The target is the ATP-dependent Clp protease ATP-binding subunit ClpC from Nocardia.

Target sequence: MTTPDATLTLTPRTNWIFGYAQAVARERGHDHIGPEHIQLAILDNADSVPAQVLSGLGRLPRELAEAVSAAMRADDYEPAATRNRIVGAAGDLARNLGHDHIGVEHLQLALLRNRDSLATRELAGAGVDLDEFENALTEAAGG

Starting binder: SIEELLKILEKAEKKAKTPSELYGIGSILLDMLNNIPISDENFKKAYELMKKIFKKIEKISREQQ

Folding the sequences together gives this model.
Amino acid sequence: MTTPDATLTLTPRTNWIFGYAQAVARERGHDHIGPEHIQLAILDNADSVPAQVLSGLGRLPRELAEAVSAAMRADDYEPAATRNRIVGAAGDLARNLGHDHIGVEHLQLALLRNRDSLATRELAGAGVDLDEFENALTEAAGG
Amino acid sequence: SIEELLKILEKAEKKAKTPSELYGIGSILLDMLNNIPISDENFKKAYELMKKIFKKIEKISREQQ
């Protein structure tokens, strides 16, 4: 099954995630939205698919959000300017699953593709099994 | 004014009982947060109300599961 249009639109909830991430970046004096801002926004939106998946795996999204937030306060933290790359990866993931929109689940899958990012390392450091999370999230997204 | 709108949103948040109401308030707050200077005294209040709204959505969603 292929979509007839290669350009996908963000769901309303995905747009909210970016608005939230931008507000977080502004509050912290950051010039860019990177993986940490998006990850924090997803975790703070507890009714999002990724937050619900994490809860089903026995994790507390607010504790994970605290871990990411604390890591962002490190003296040497510099946000990466990666928003467009993350959106592009999420779009590719949505298309590969035959989906017609980019949802928060696709954003989270795109974040997990970069296992070296601070955001992803903090999830792992807090006890999230990244392969388990990715598999559960793919199943929840219908892929 | 920004102060008056924020007071209205604070009162609305206290009365809100559904995620739909809370996302409506949150939409206005996110627009405010992305258009006022971070040096504005109301930025921090708006930011904290935004966090409260999303925690309340989380609580309601958990209780309905």

All structures and binding changes are computed, not measured, and reflect how a structure prediction rates each variant's interface.

## Design 1: L33I/S61F

L33I/S61F is predicted to stabilize the complex greatly and becomes the reference. On binder helix 2, I33 keeps the leucine's contact with target A23 and its backbone hydrogen bond to target R26. On helix 3, S61 only grazes target D47, whereas F61 rests against it. Binder N34 gains a backbone hydrogen bond to target R26, and binder K51 a salt bridge to target D44. The ring's added surface is a plausible cause, though neither edit is tested alone.

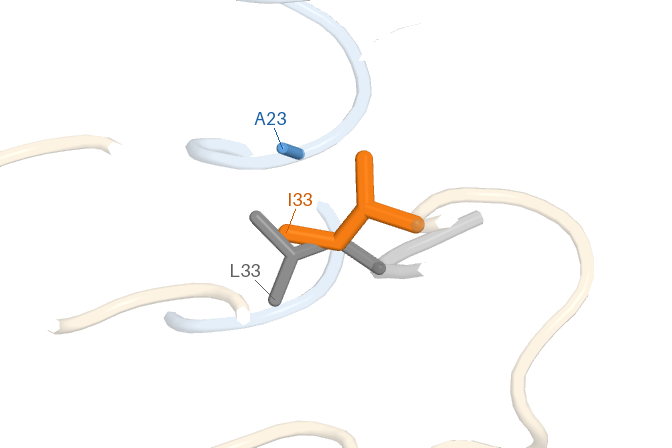
L33I beside target A23, with the old side chain gray, the new one orange and the target residue blue. Each close-up shows one of several predicted models, with close polar atoms joined by dashes; a bond that most other predictions lack is treated as absent in the text.

## Design 2: N34T/F43E/Y47M/M50L

N34T/F43E/Y47M/M50L is predicted to be severely damaging. In the reference, binder N34 hydrogen-bonds to the backbone of target G19 and A23, while binder F43, Y47 and M50 cover target Y20, A23, V24, R26 and E27. The edits remove an amide and two rings from this patch. The variant cannot be placed reliably, so its contacts are unknown.

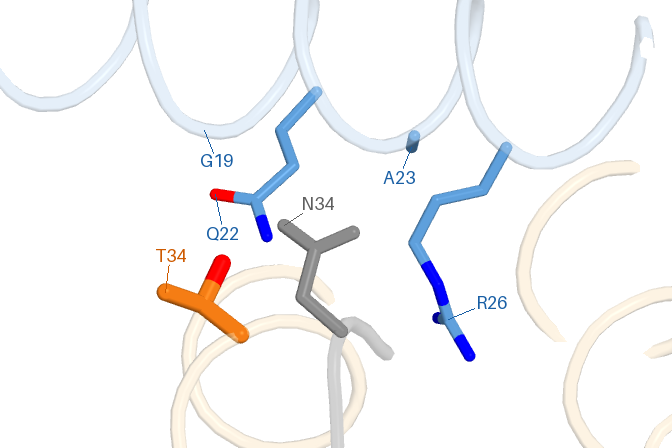
N34T, laid onto the earlier pose, near target G19, Q22, A23 and R26.

## Design 3: F54L

A large stabilization is predicted for F54L, which is carried forward. This helix 3 position still contacts target W16 and Y20 but leaves target N45. Binder Y23 gains a hydrogen bond to that asparagine and a backbone hydrogen bond to target W16, to which binder S27 now also bonds. The smaller side chain may let helix 2 settle more closely, outweighing the loss of a few contacts, including the salt bridge from binder K51.

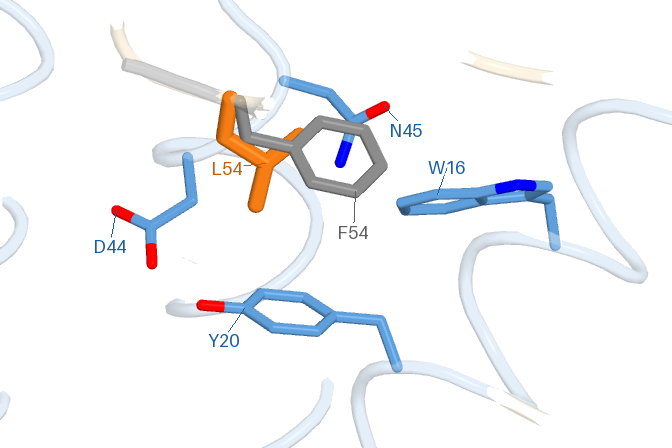
F54L among target W16, Y20, D44 and N45.

## Design 4: L6I/L9A/I36S/M50I

L6I/L9A/I36S/M50I is predicted to be advantageous, and all four edits enter the reference. Binder positions 6 and 9, on helix 1, make no lasting target contact, and I50 meets target W16 and Y20 as methionine does. In the binder loop, position 36 gives up its backbone hydrogen bond to target R26, which instead bonds to the backbone of binder I38 and pairs with binder D40. This rearrangement may explain the gain, but no edit is isolated.

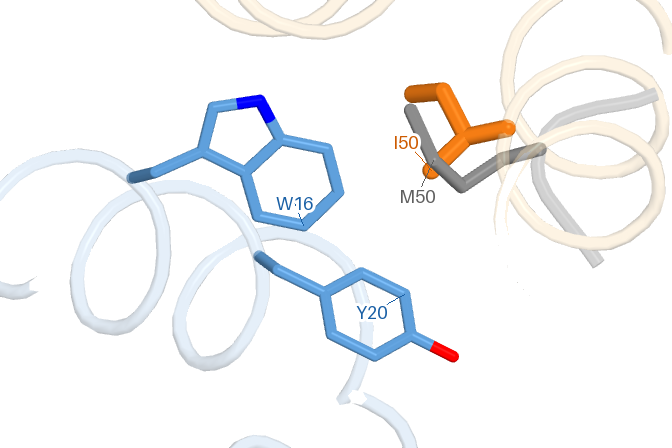
M50I beside target W16 and Y20.

## Design 5: L30H/N34H

L30H/N34H is predicted to destabilize the complex sharply. Binder L30 normally lies against target W16, G19 and Y20, and binder N34 bonds to the backbone of target G19 beside Q22. Polar histidine rings probably suit neither the hydrophobic patch nor the amide's bonding geometry, although no dependable binding pose emerges to confirm this.

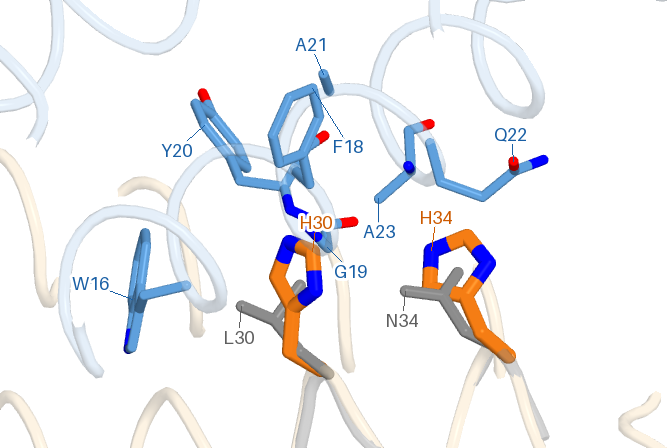
L30H/N34H, overlaid on the earlier pose, with target W16 and F18 through A23.

## Design 6: L30I

L30I is predicted to be tolerated, with no gain, so the reference keeps leucine. Both side chains contact target W16, G19 and Y20. The site appears to accept different branching when size and hydrophobicity are preserved.

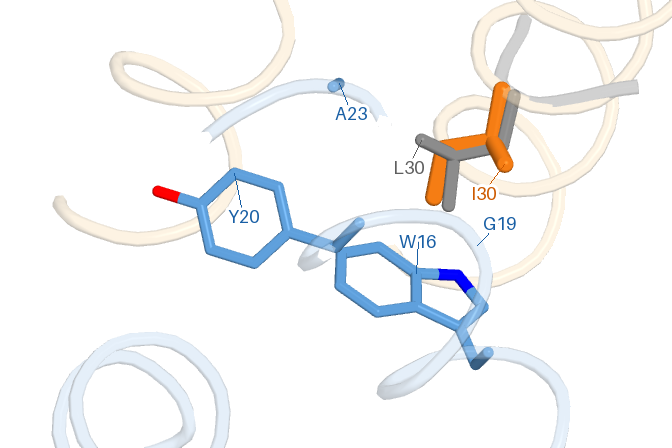
L30I with target W16, G19, Y20 and A23.

## Design 7: K51R

K51R leaves predicted stability essentially unchanged and is not adopted. The helix 3 lysine only brushes target Y20, whereas arginine lies against it, hydrogen-bonds to it and forms a salt bridge with target D44. The cost of ordering and desolvating a long charged side chain may cancel these additions.

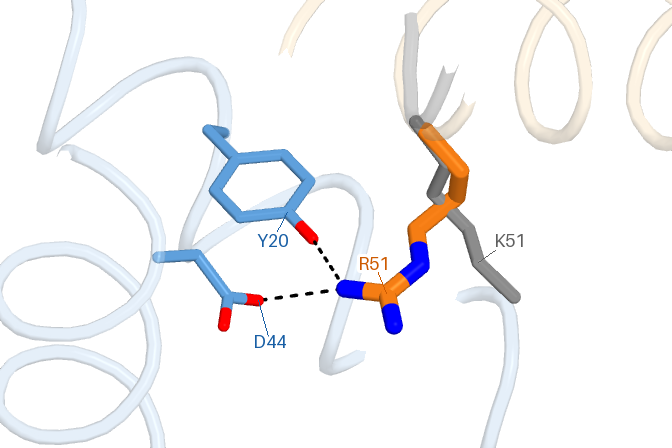
K51R near target Y20 and D44.

## Design 8: N34L/Y47V/L54F/F61E

Heavy damage is predicted for N34L/Y47V/L54F/F61E. The edits remove the amide that bonds to target G19, shrink the side chain over target V24 and reverse the favorable F54L. They also put a glutamate where the reference meets target D47, which could cause charge repulsion. With the binder's placement uncertain, these remain possible causes only.

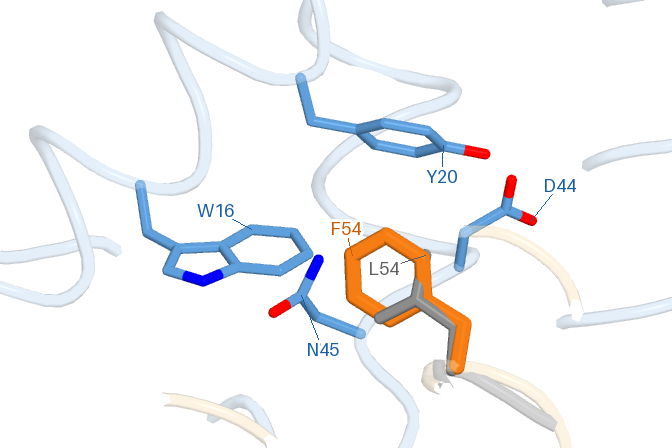
L54F, superimposed on the earlier pose, with target W16, Y20, D44 and N45.

## Design 9: Y23W

Y23W is predicted to destabilize the complex. On binder helix 2, Y23 hydrogen-bonds to target R13, N45 and D47 and lies against target W16. Tryptophan still touches target R13 and W16 but makes none of the hydrogen bonds, and binder L54 loses contact with target N45. A larger ring apparently cannot replace a hydroxyl-bearing one in this polar cluster.

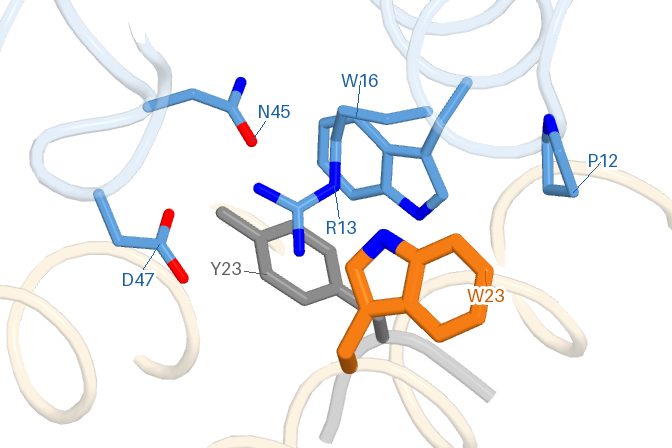
Y23W among target P12, R13, W16, N45 and D47.

## Design 10: G26L/F61N

G26L/F61N is predicted to be strongly damaging. Binder L26 makes fuller contact with target W16 than glycine does, yet binder Y23 loses its bonds to target R13 and W16, suggesting that the added bulk displaces it. Binder N61 only skims target A46 and D47, giving up the ring's contacts with target D47 and Q52. Either edit could contribute.

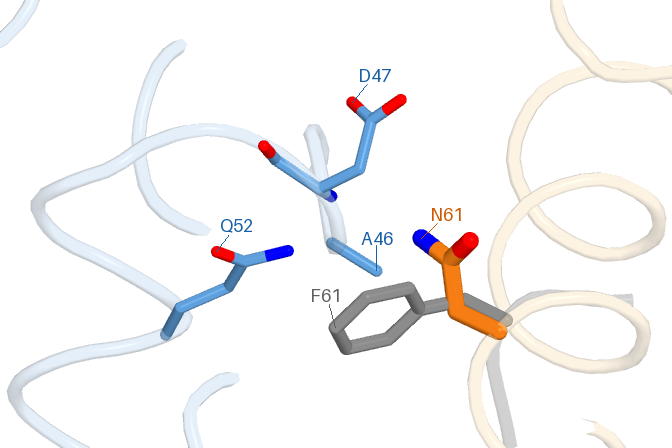
F61N near target A46, D47 and Q52.

## Design 11: F43W

The prediction for F43W is neutral, and phenylalanine stays. Either ring, early in binder helix 3, covers target A23, R26 and E27. Binder I38 loses its backbone bond to target R26 and binder Y47 its contact with target V24, so the larger ring seems to fit with some adjustment but no net benefit.

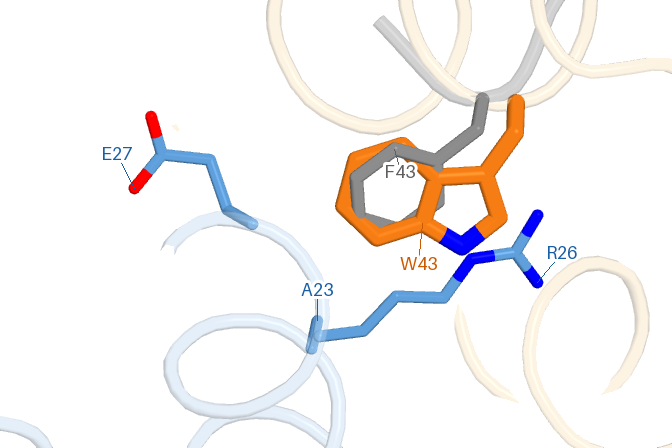
F43W beside target A23, R26 and E27.

## Design 12: Y23S/N34V

Y23S/N34V is predicted to destabilize the complex severely. Binder S23 loses all the tyrosine's steady contacts with target R13, W16, N45 and D47, presumably because it is too short. Binder V34 touches target G19 and Q22, but its side chain cannot hydrogen-bond. Two polar attachments disappear together, and their shares in the loss are unresolved.

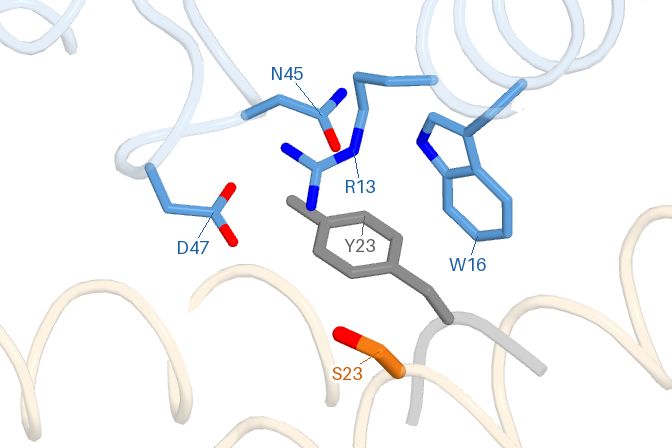
Y23S with target R13, W16, N45 and D47.

## Design 13: L30F/E58Q

L30F/E58Q is predicted to be damaging. Binder F30 keeps the leucine's partners, while Q58, on helix 3, retains contact with target A46 but loses the salt bridge to target R62. Binder Y23 and L54 also fit less closely against target N45. The missing charge or a shift caused by the bulkier ring could be responsible.

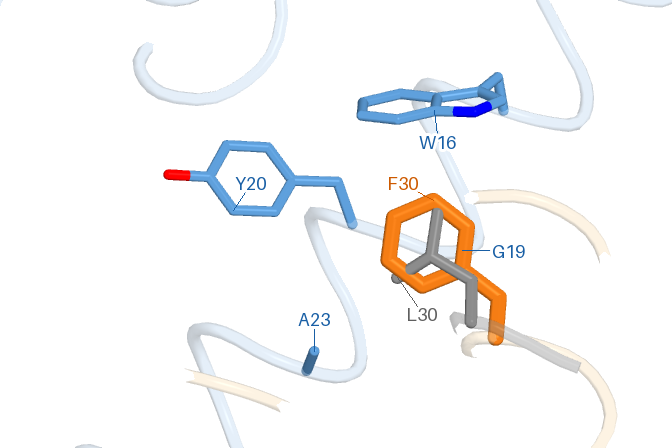
L30F with target W16, G19, Y20 and A23.

## Design 14: I57G

A less stable complex is predicted for I57G. Binder I57 has only marginal contact with target D47, so losing it explains little. However, binder Y23 also loses its hydrogen bonds to target R13 and N45 and bonds to the backbone of target P12. Isoleucine may help position that tyrosine, or glycine may loosen helix 3.

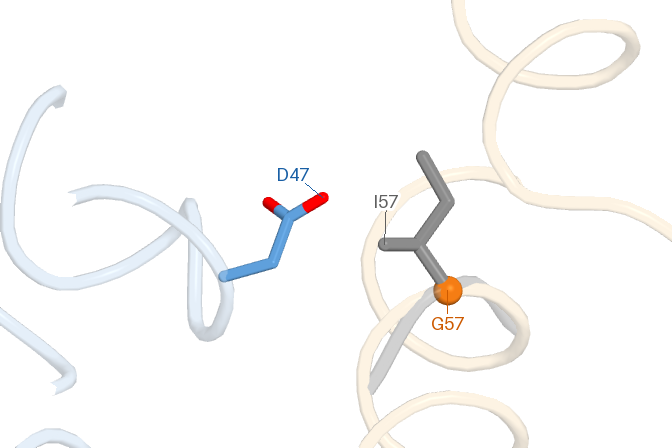
I57G near target D47.

## Design 15: Y23F/I38S/F43I/F61Y

Y23F/I38S/F43I/F61Y is predicted to be highly damaging. Binder F23 still meets target R13, W16 and D47 but lacks the hydrogen-bonding hydroxyl. Target R26 loses its backbone partner at binder position 38 and its salt bridge with binder D40. Binder I43 retains only target R26, and binder Y61 only target D47. The penalty may be spread across these sites.

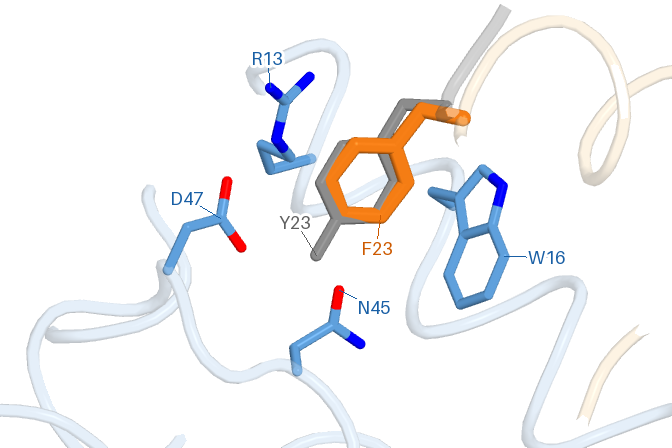
Y23F among target R13, W16, N45 and D47.

## Design 16: Y47F

Y47F is predicted to be tolerated but does not replace the reference. The ring keeps its contacts with target A23, V24 and E27 and adds target Y20, suggesting that this hydroxyl is dispensable. Target E27 gains a salt bridge with binder K51 but also lies near the like-charged binder E48, effects that may offset each other.

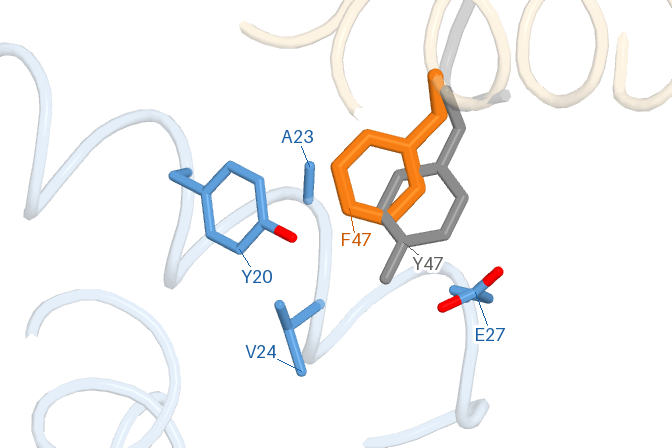
Y47F beside target Y20, A23, V24 and E27.

## Design 17: G26P/S39R/E58D/F61W

A large destabilization is predicted for G26P/S39R/E58D/F61W. Binder R39 adds a hydrogen bond to the backbone of target R26, and binder D58 preserves the salt bridge to target R62. Binder W61, however, leaves target D47 and scarcely reaches target Q52. Binder P26 presses against target W16, while binder Y23 loses its bonds to target R13 and W16. The same bonds vanish in design 10, hinting at crowding at position 26, and proline may also distort helix 2.

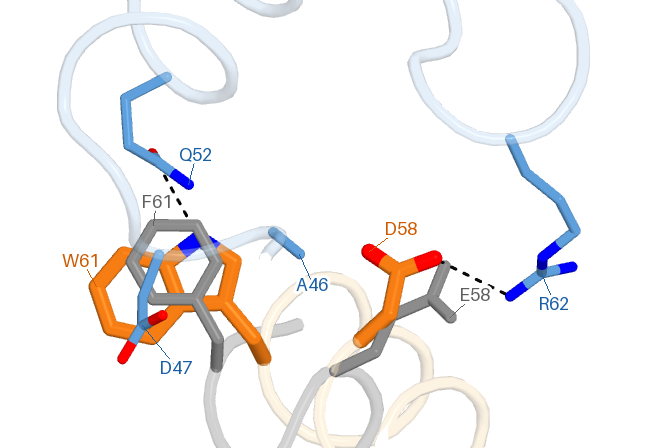
E58D/F61W with target A46, D47, Q52 and R62.

## Design 18: S27G/Y47V/E58A/F61H

S27G/Y47V/E58A/F61H is predicted to make little difference, and the reference stands. Binder H61 keeps a ring against target D47 and Q52. Binder G27 loses the hydrogen bond to target W16, V47 makes only faint contacts, and A58 loses the salt bridge to target R62. Target R26 also loses its bonds to binder I38 and D40, while binder K51 pairs with target E27. The contacts do not readily explain why so many losses are tolerated.

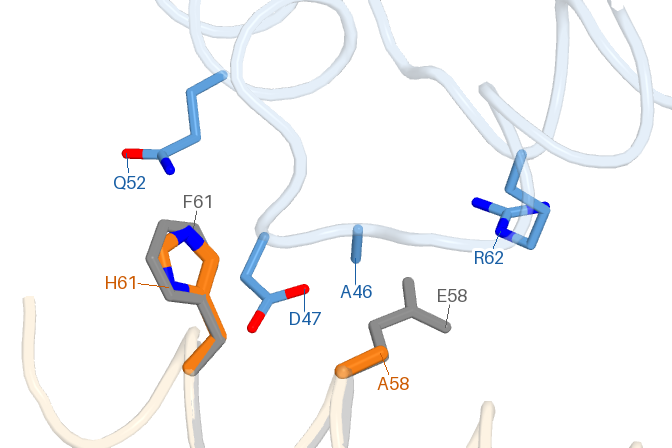
F61H/E58A with target A46, D47, Q52 and R62.

## Final design and target preferences

Design 4 is the best overall. It carries L6I/L9A/L33I/I36S/M50I/F54L/S61F and has a confidently modelled interface, predicted to be far more stable than that of the starting binder.

Final binder: SIEELIKIAEKAEKKAKTPSELYGIGSILLDMINNSPISDENFKKAYELIKKILKKIEKIFREQQ

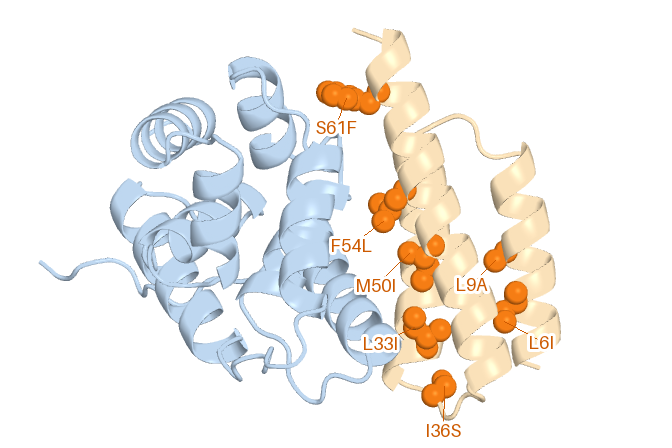
The final complex, with the target pale blue, the binder pale orange and side chains that differ from the start as orange spheres.

On binder helix 2, the predictions favor tyrosine at 23, bonding to target R13, N45 and D47, and leucine or isoleucine at 30, against target W16, G19 and Y20. They also favor glycine at 26 and asparagine at 34, although replacements there occur only alongside other edits.

On binder helix 3, the clearest preference is for leucine over phenylalanine at 54, beside target W16 and Y20. Position 43 accepts phenylalanine or tryptophan, and position 61 appears suited to phenylalanine or histidine against target D47 and Q52. Binder positions 27, 47, 51 and 58 are more permissive, and individual salt bridges seem to matter little.

The predictions argue against removing the hydroxyl at binder position 23 or putting glycine at 57. Less certainly, because the evidence comes from combined edits, they disfavor bulk at 26, rings at 30 and an acidic or small polar side chain at 61.